# Reshaping a nanobody against glycine cleavage system H protein

The target is glycine cleavage system H protein from the Terrabacteria group, and the binder is a nanobody of 122 residues. Every structure and binding outcome described here comes from computation, not measurement.

Target sequence: MTFEFEYPDNLRYTESHEYVRLEGEIATIGISSFAIRELGDIVFFELPKVGDTIVAGEPIGTVESVKAVAELYAPVSGTVTAQHGDVVDDPALVMDDPYDDGWLFQVRVDNPDTALAGTLGAGEYRARVEGEG

Starting nanobody: QVQLQESGGGLVQAGGSLRLSCAVSGSISSIYATGWYRQAPGKQREFVASINHKGRTAYRDSVKGRFTISRDNAKNTVYLQMNSLKPEDTAVYYCNAMTIVRRSPFDTDQYWGQGTQVTVSS

Co-folded model of the target and the binder:
């Protein structure tokens, strides 16, 4: 049983390990539990600023841990509407619950009908990260 | 490639201070972060402090307020000022540099120095 590596079915995922929860026009974005295991203790998030325009597939920030640094890529296109201030101030919060309390920022997507194009469902994502890609 | 050379370790009495230096050479423009790690005998290497390319710093909780990481870009050198040293700070201290490699999201190149011994006597 791999209960520490849950991939909620209501989310979409990217190959660079961001997740998206789309509710209407608002996308909530974070990193998956797999990314957290691979990064270990996270020391910084550098997130896009409120008001920034982001384009799906482009680098938008970084995450730095005690053992790795990675770029964050936009999973959707749109305008950033919020950063999660508590997580920016204390990145360790993401380790407890990346999917609810550990979200990083929110985006008003350009087009809700096409926003999730190119993202993976939970089953597809699980297959990619659990060995075979 | 990145090369790292530590200096400044030694023997110091508890409550004392040391400043470690890490001279950085090679492909310096590719470095995202430089930091200090330490390893005591029989223990795993542990994070101490880092400074990234934008000057943001992070510290292990047990050293916050006592240690300060800084960078002199003119000399390509990263420093760790260690104040109020305790016997439990005794370890080999390693300088580390991290670069982003776009082969995989978490495929970070890391470069390590040889280490410098810090011994804090009670």
């Amino acid at each position: 049983m791999t209960f520490e590596f849950e991939y909620p079915d209501n989310l979409r995922y990217t190959e660079s390990h961001e997740y998206v929860r789309l509710e209407g026009e608002i996308a909530t974005i974070g990193i998956s539990s797999f990314a957290i295991r691979e990064l270990g203790d996270i020391v910084f998030f550098e997130l896009p600023k409120v008001g920034d325009t982001i384009v799906a597939g482009e680098p938008i920030g970084t995450v730095e841990s005690v053992k790795a640094v990675a770029e964050l890529y936009a999973p959707v296109s749109g305008t950033v509407t919020a950063q999660h201030g508590d997580v920016v101030d204390d990145p360790a919060l993401v380790m407890d619950d990346p999917y609810d309390d550990g979200w990083l920022f929110q985006v008003r997507v350009d087009n809700p009908d096409t926003a999730l194009a190119g993202t993976l469902g939970a089953g597809e994502y699980r297959a990619r990260v659990e060995g075979e890609g | 490639q990145v090369q790292l050379q530590e200096s400044g370790g030694g023997l110091v009495q508890a409550g004392g201070s040391l400043r470690l230096s890490c001279a950085v050479s090679g492909s310096i423009s590719s470095i995202y972060a430089t930091g200090w790690y330490r390893q005591a005998p029989g223990k795993q290497r542990e994070f101490v402090a880092s400074i990234n390319h934008k000057g943001r710093t992070a510290y292990r909780d047990s050293v916050k307020g006592r240690f300060t990481i800084s960078r002199d870009n003119a000399k390509n050198t990263v420093y760790l000022q260690m104040n109020s040293l305790k016997p439990e700070d005794t370890a080999v201290y390693y300088c580390n540099a991290m670069t982003i490699v776009r082969r995989s999201p978490f495929d970070t190149d890391q470069y390590w120095g040889q280490g410098t011994q810090v011994t804090v006597s009670s």

Residues are numbered sequentially along each chain, not by an antibody numbering scheme.

In the starting model, the nanobody's CDR3 follows the target from K67 to Y73, hydrogen bonding to its backbone, and extends F106 toward target H17 and the helical residues F34, A35, E38 and L39. CDR1 rests Y32 on target T62, E64 and V69. CDR2 covers target V43 and F44 and offers polar groups to E46 and E64, while framework residues Y37 and F47 meet target V66.

Each variant is built on the template, the best design so far, and compared with it. The starting nanobody is the first template.

## The CDR loops along the target's strands

Introduce M98R and T108S into CDR3, and what you get is a large decline in predicted binding. In the template, M98 lies against target K67 and A68, while T108 touches A68 and hydrogen bonds to the backbone of V69. The variant cannot be placed reliably, so its contacts are unknown. An arginine beside target K67 could bring repulsion, but the two replacements are not separated here.

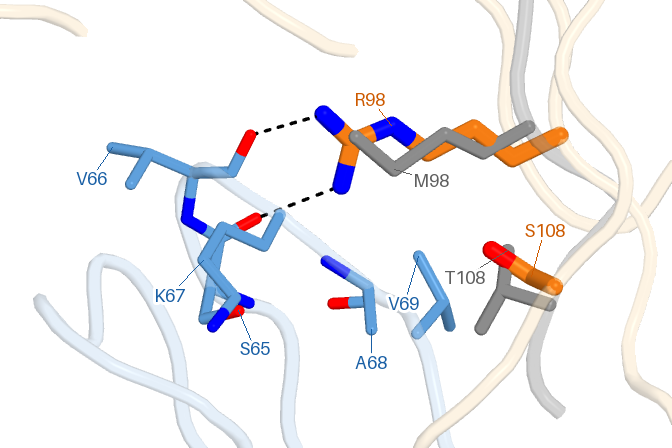
M98R and T108S near target residues S65 to V69, with old side chains in gray, new ones in orange and the target's residues in blue. The close-ups each come from a single predicted structure, whose polar contacts are dashed; the text follows the consensus of the predictions, so the two can differ.

Pairing Y32F in CDR1 with H53R in CDR2 raises a flag for possible loss of predicted affinity. Phenylalanine lacks the hydroxyl that Y32 uses to bond with target T62, and arginine puts a long, charged side chain where H53 only grazes target E46. No dependable pose emerges to show which matters.

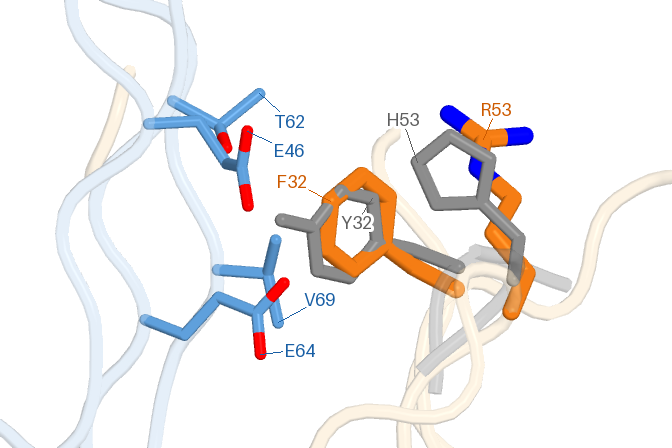
Y32F and H53R with target E46, T62, E64 and V69.

Carrying Y32F and I100R, the binder is predicted to bind the target much less readily. I100 in CDR3 normally lies over target V69 and E71. Arginine might seem a good partner for that glutamate, but it gives up a compact hydrophobic shape, and the Y32 hydroxyl is missing too. The pose is again uncertain, so neither explanation can be confirmed.

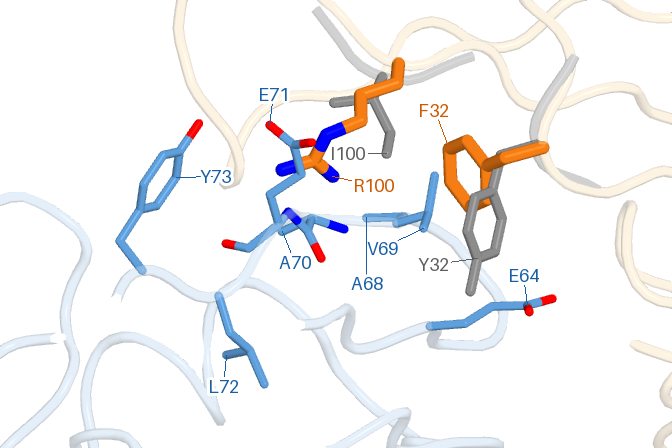
Y32F and I100R laid onto the template's pose, with target E64 and A68 to Y73.

As far as predicted binding goes, K54Y with R102F is strongly detrimental. K54 in CDR2 forms a salt bridge with target E46, while R102 in CDR3 forms one with target E71 and hydrogen bonds to Y73. Aromatic rings add bulk and cannot make those salt bridges. Without a trustworthy pose, the effects of size and charge remain entangled, and the template stands.

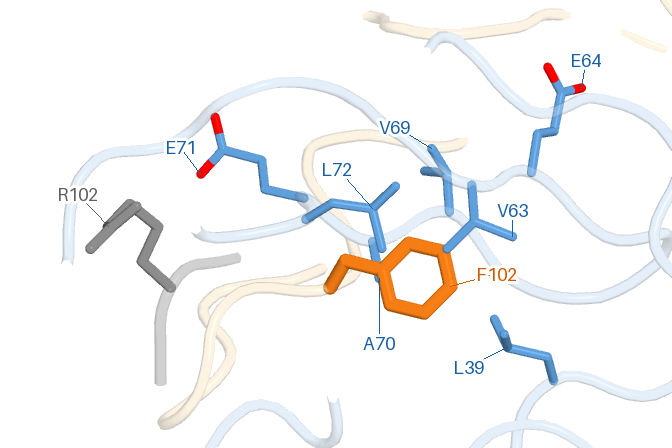
R102F laid onto the template's pose, with target L39, V63, E64 and V69 to L72.

If the binder is given R56N in CDR2 and T108S in CDR3, it is predicted to bind better. N56 still rests on target F44, and S108 keeps both the contact with target A68 and the bond to the V69 backbone.

The differences appear elsewhere. Binder M98 reaches target V66, I100 reaches target A70, and V101 gains a backbone-to-backbone hydrogen bond with target V69, although F106 leaves target F34. The smaller side chains may let CDR3 settle along the strand. This variant becomes the template, and its tolerance of S108 casts suspicion on M98R in the earlier pair.

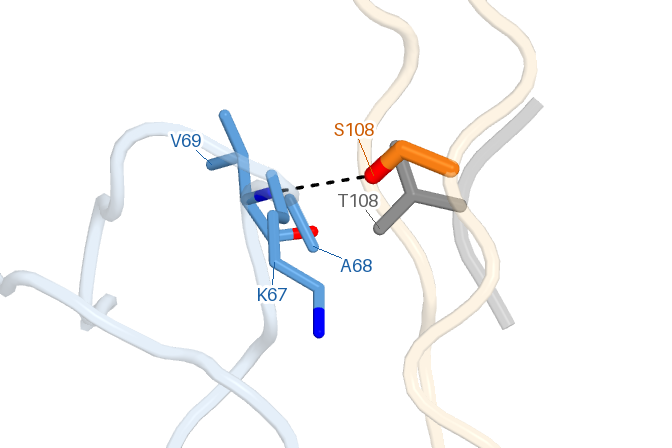
T108S beside target K67, A68 and V69.

## The CDR3 tip and the surroundings of target E64

Introduce R102H and F106N, and the prediction is a decline in binding. R102, which in this template simply leans on target E71, gives way to a histidine that also hydrogen bonds to it. F106 spans target H17, A35, E38, L39 and A70, whereas N106 finds no lasting partner. Binder P105 picks up target L39, but losing the large hydrophobic side chain probably outweighs these gains.

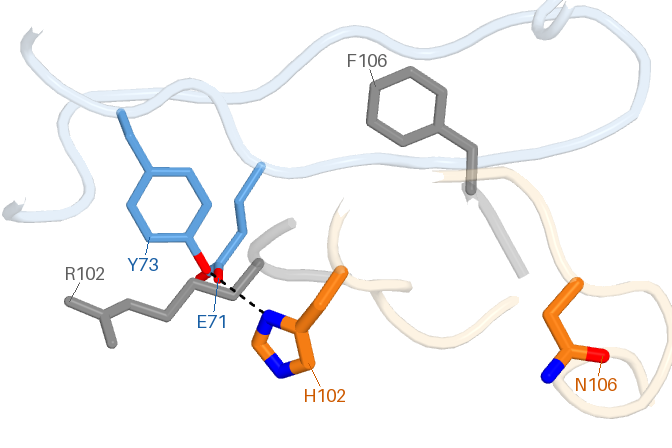
F106N and R102H with target E71 and Y73, the old binder laid onto the new pose.

N52Q with I100V is flagged as likely to leave predicted affinity unchanged. In CDR2, N52 only brushes target F44 and E64, while the longer glutamine lies against F44 and bonds to E64. Valine at 100 keeps target V69 and A70 but falls short of E71, and binder Y37 gains contact with target V66. The effects may cancel or may each be small. Neither replacement is kept.

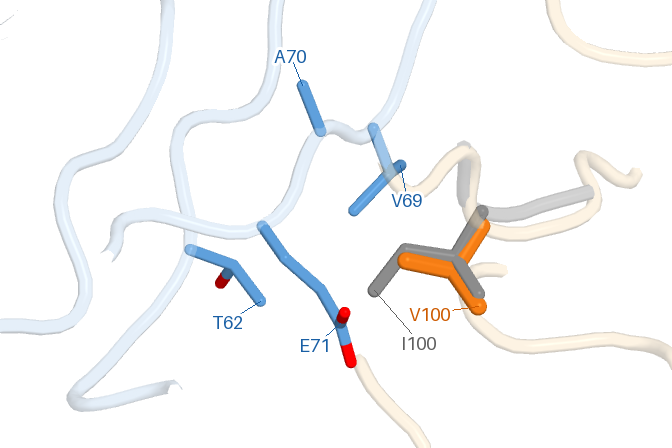
I100V with target T62, V69, A70 and E71.

With A33S in CDR1, the binder is expected to bind about as before. Alanine sits at the edge of contact with target E64 and V69, and serine adds a hydrogen bond to E64. Both groups must give up water to pair, which may be why the bond brings no clear benefit. A33 stays.

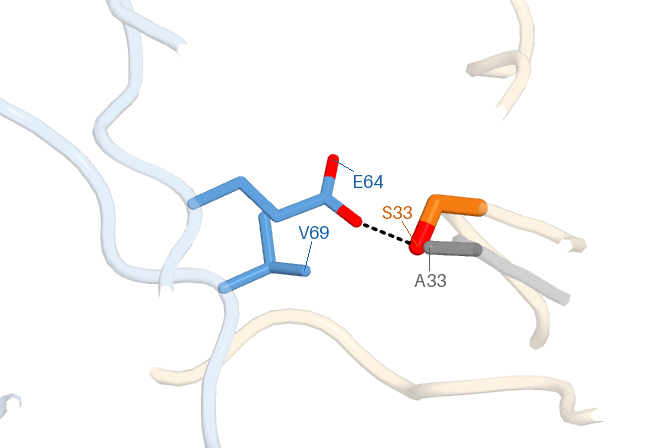
A33S beside target E64 and V69.

For predicted binding, Y32H is roughly neutral. The template's tyrosine bonds to target E46 and T62 and covers T62 and V69. Histidine still covers both but touches and bonds to E64 instead, while binder M98 loses target V66. A different polar ring can apparently do a similar job, and the template keeps Y32.

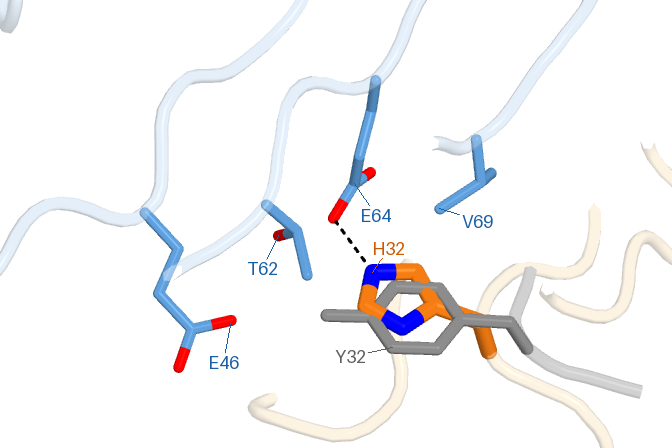
Y32H among target E46, T62, E64 and V69.

## The flanks of CDR3 and its neighboring loops

Give the binder R103L and it is predicted to bind worse. R103 in CDR3 has no persistent target contact, whereas leucine touches target S16. Binder Y37 also gains target V66, but F106 loses target A70. These contacts do not clearly explain the result. The arginine's positive charge may help from a distance on this acidic target.

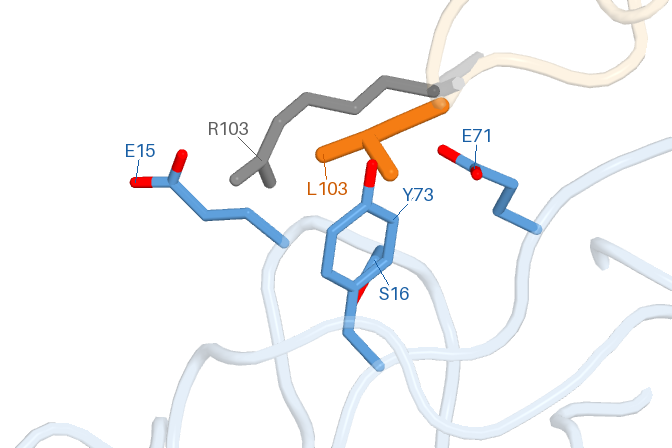
R103L near target E15, S16, E71 and Y73.

Introduce S108G and what you get is a drop in predicted binding. Serine touches target A68 and bonds to the V69 backbone, and glycine does neither. Binder V101 also loses its contact with target A70 and a backbone bond with E71, though Y37 gains target V66. The small hydroxyl side chain appears to help hold CDR3 against the strand, so S108 stays.

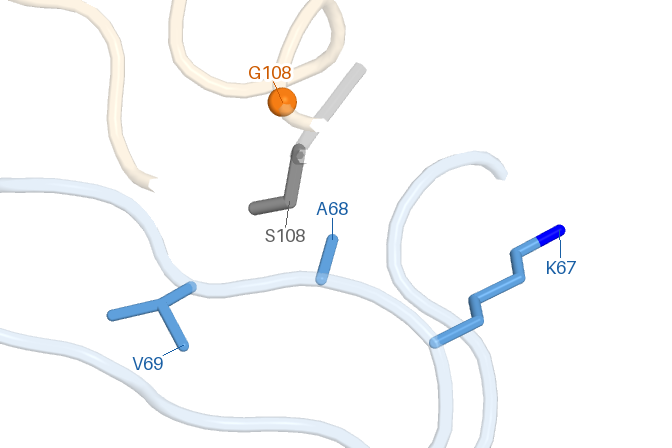
S108G beside target K67, A68 and V69.

The reversal N56R is flagged for possible loss of predicted affinity. Either residue rests on target F44, but with arginine the added contacts of binder M98 and I100 disappear, along with the backbone bond between V101 and target V69. Binder F106 regains target F34, and Y37 touches target V66. Since S108 is unchanged, this variant isolates a benefit from N56, which seems to act through the seating of the whole nanobody.

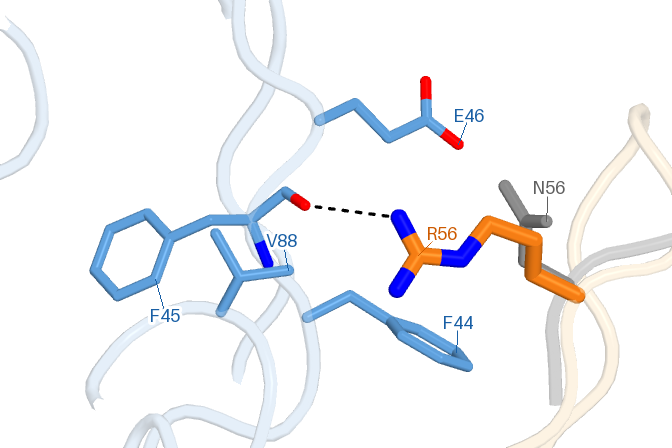
N56R with target F44, F45, E46 and V88.

With Y32P and S108I, the binder is predicted to engage the target far less readily. Proline removes the ring that covers target T62 and V69 and constrains the CDR1 backbone. Isoleucine puts bulk where serine's hydroxyl meets the backbone of target V69. Either could be disruptive, and the pose is too uncertain to tell.

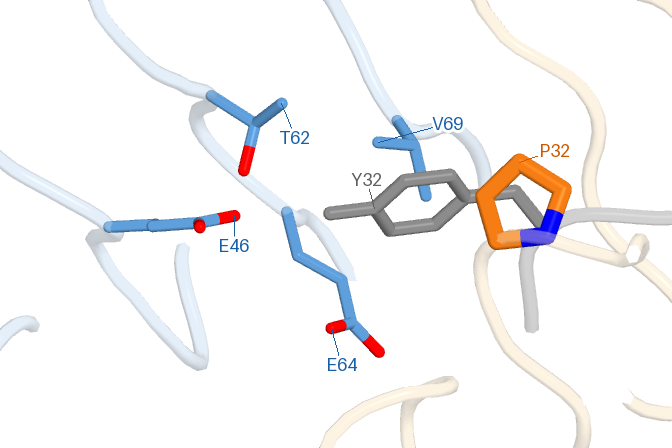
Y32P with target E46, T62, E64 and V69.

As far as computed binding goes, Y32A with S108T is detrimental. Alanine retains only target V69, giving up the tyrosine's bonds to E46 and T62. Threonine preserves the serine's contacts, yet binder M98 loses target V66, and V101 loses target A70 and its backbone bond with V69. The missing ring is a plausible cause, although threonine may contribute. The template is unchanged.

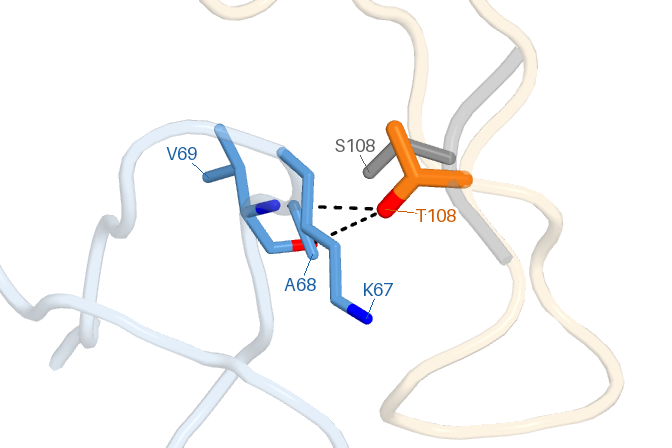
S108T beside target K67, A68 and V69.

## Around target E71, the helix and F44

If the binder is given I100K, it is expected to bind worse. Lysine touches target V69, A70 and E71 just as isoleucine does, and even adds a salt bridge to E71. The likely cost is placing a flexible, charged group over a partly hydrophobic surface, a reading that also fits the variant containing I100R.

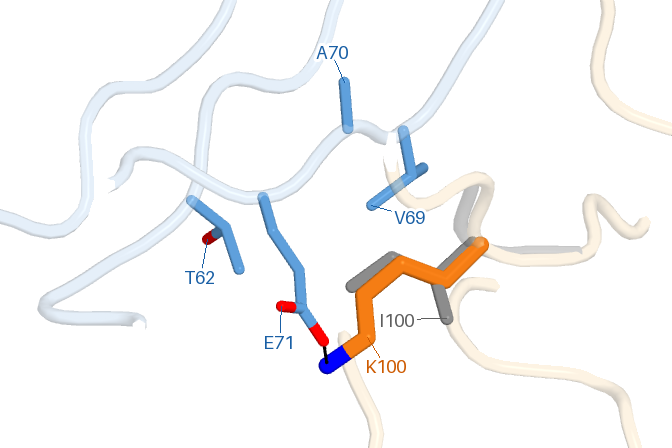
I100K with target T62, V69, A70 and E71.

Introduce R102S and you get no real shift in predicted binding. Arginine leans on target E71, while serine hydrogen bonds to it. Position 102 therefore seems not to need a positive charge in this template, though R102 is retained.

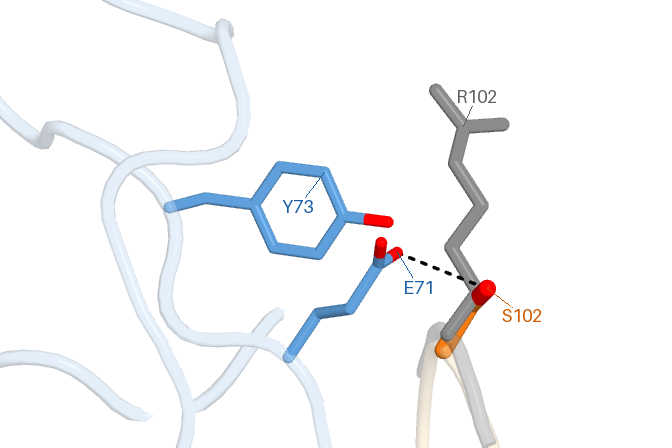
R102S near target E71 and Y73.

I100L with F106L is flagged for a possible gain in predicted affinity. L100 keeps target V69, A70 and E71 and extends to T62. L106 keeps target H17, A35, E38 and L39, exchanging A70 for F34. Binder P105 gains target S16 and S108 lies closer against V69, while M98 loses target V66 and V101 loses A70 and its backbone bond with V69.

Both positions stay hydrophobic, so a better fit of shape is the likely reason, though neither leucine can be credited alone. The pair enters the template.

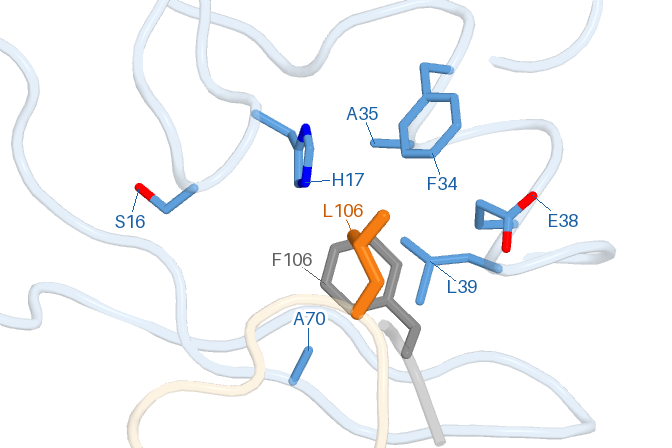
F106L among target S16, H17, F34, A35, E38, L39 and A70.

With K54L in CDR2, the binder is predicted to bind the target much more readily. Lysine lies against target E46 and forms a salt bridge with it. Leucine gives up the bridge but stays against E46 and also reaches target F44, while binder Y32 loses its bond to target T62.

Covering the aromatic ring is probably worth more than an exposed charge pair. The earlier loss with K54Y and R102F may thus reflect tyrosine's bulk or the change at 102. This variant becomes the template.

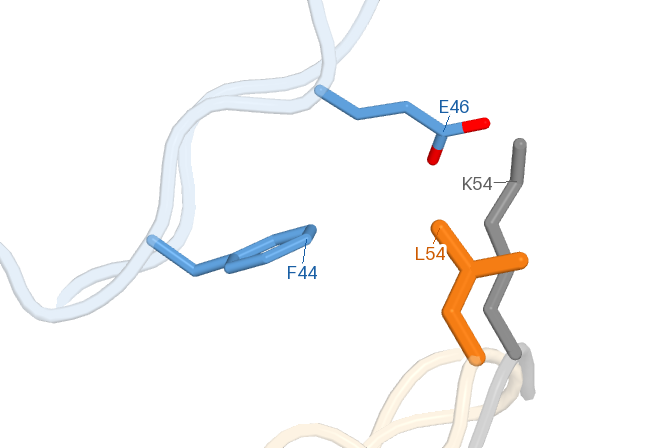
K54L beside target F44 and E46.

## The assembled complex

The best design overall carries K54L, R56N, I100L, F106L and T108S. It is predicted to bind far better than the starting nanobody, and its interface is modeled with confidence.

Final nanobody: QVQLQESGGGLVQAGGSLRLSCAVSGSISSIYATGWYRQAPGKQREFVASINHLGNTAYRDSVKGRFTISRDNAKNTVYLQMNSLKPEDTAVYYCNAMTLVRRSPLDSDQYWGQGTQVTVSS

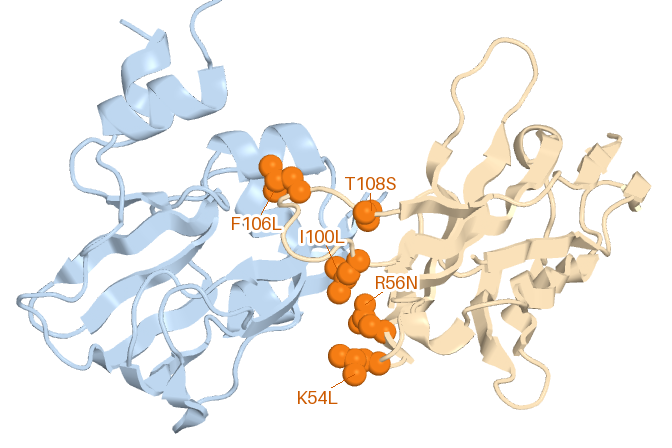
The whole final complex, with the target in pale blue, the binder in pale orange and side chains that differ from the start as orange spheres.

## What this target wants from a binder

Although the target is acidic, the predictions favor well-fitted hydrophobic side chains over extra salt bridges. Leucine suits binder position 54 against target F44 and E46, position 100 over target V69 to E71, and position 106 between target H17 and the helix. At binder position 56, beside target F44, asparagine is preferred to arginine.

The favored polar groups are a small hydroxyl side chain at binder position 108, bonding to the backbone of target V69, and a polar ring, tyrosine or histidine, at position 32. Binder M98 is best left against target K67 to V69, and R103 is worth keeping. Positions 33 and 102 tolerate serine without clear gain.

The predictions argue against a positive charge at binder position 100, glycine at 108 and leucine at 103. Evidence from paired replacements also warns, less firmly, against arginine at 98, asparagine at 106, bulk at 108 and removal of the polar ring at 32.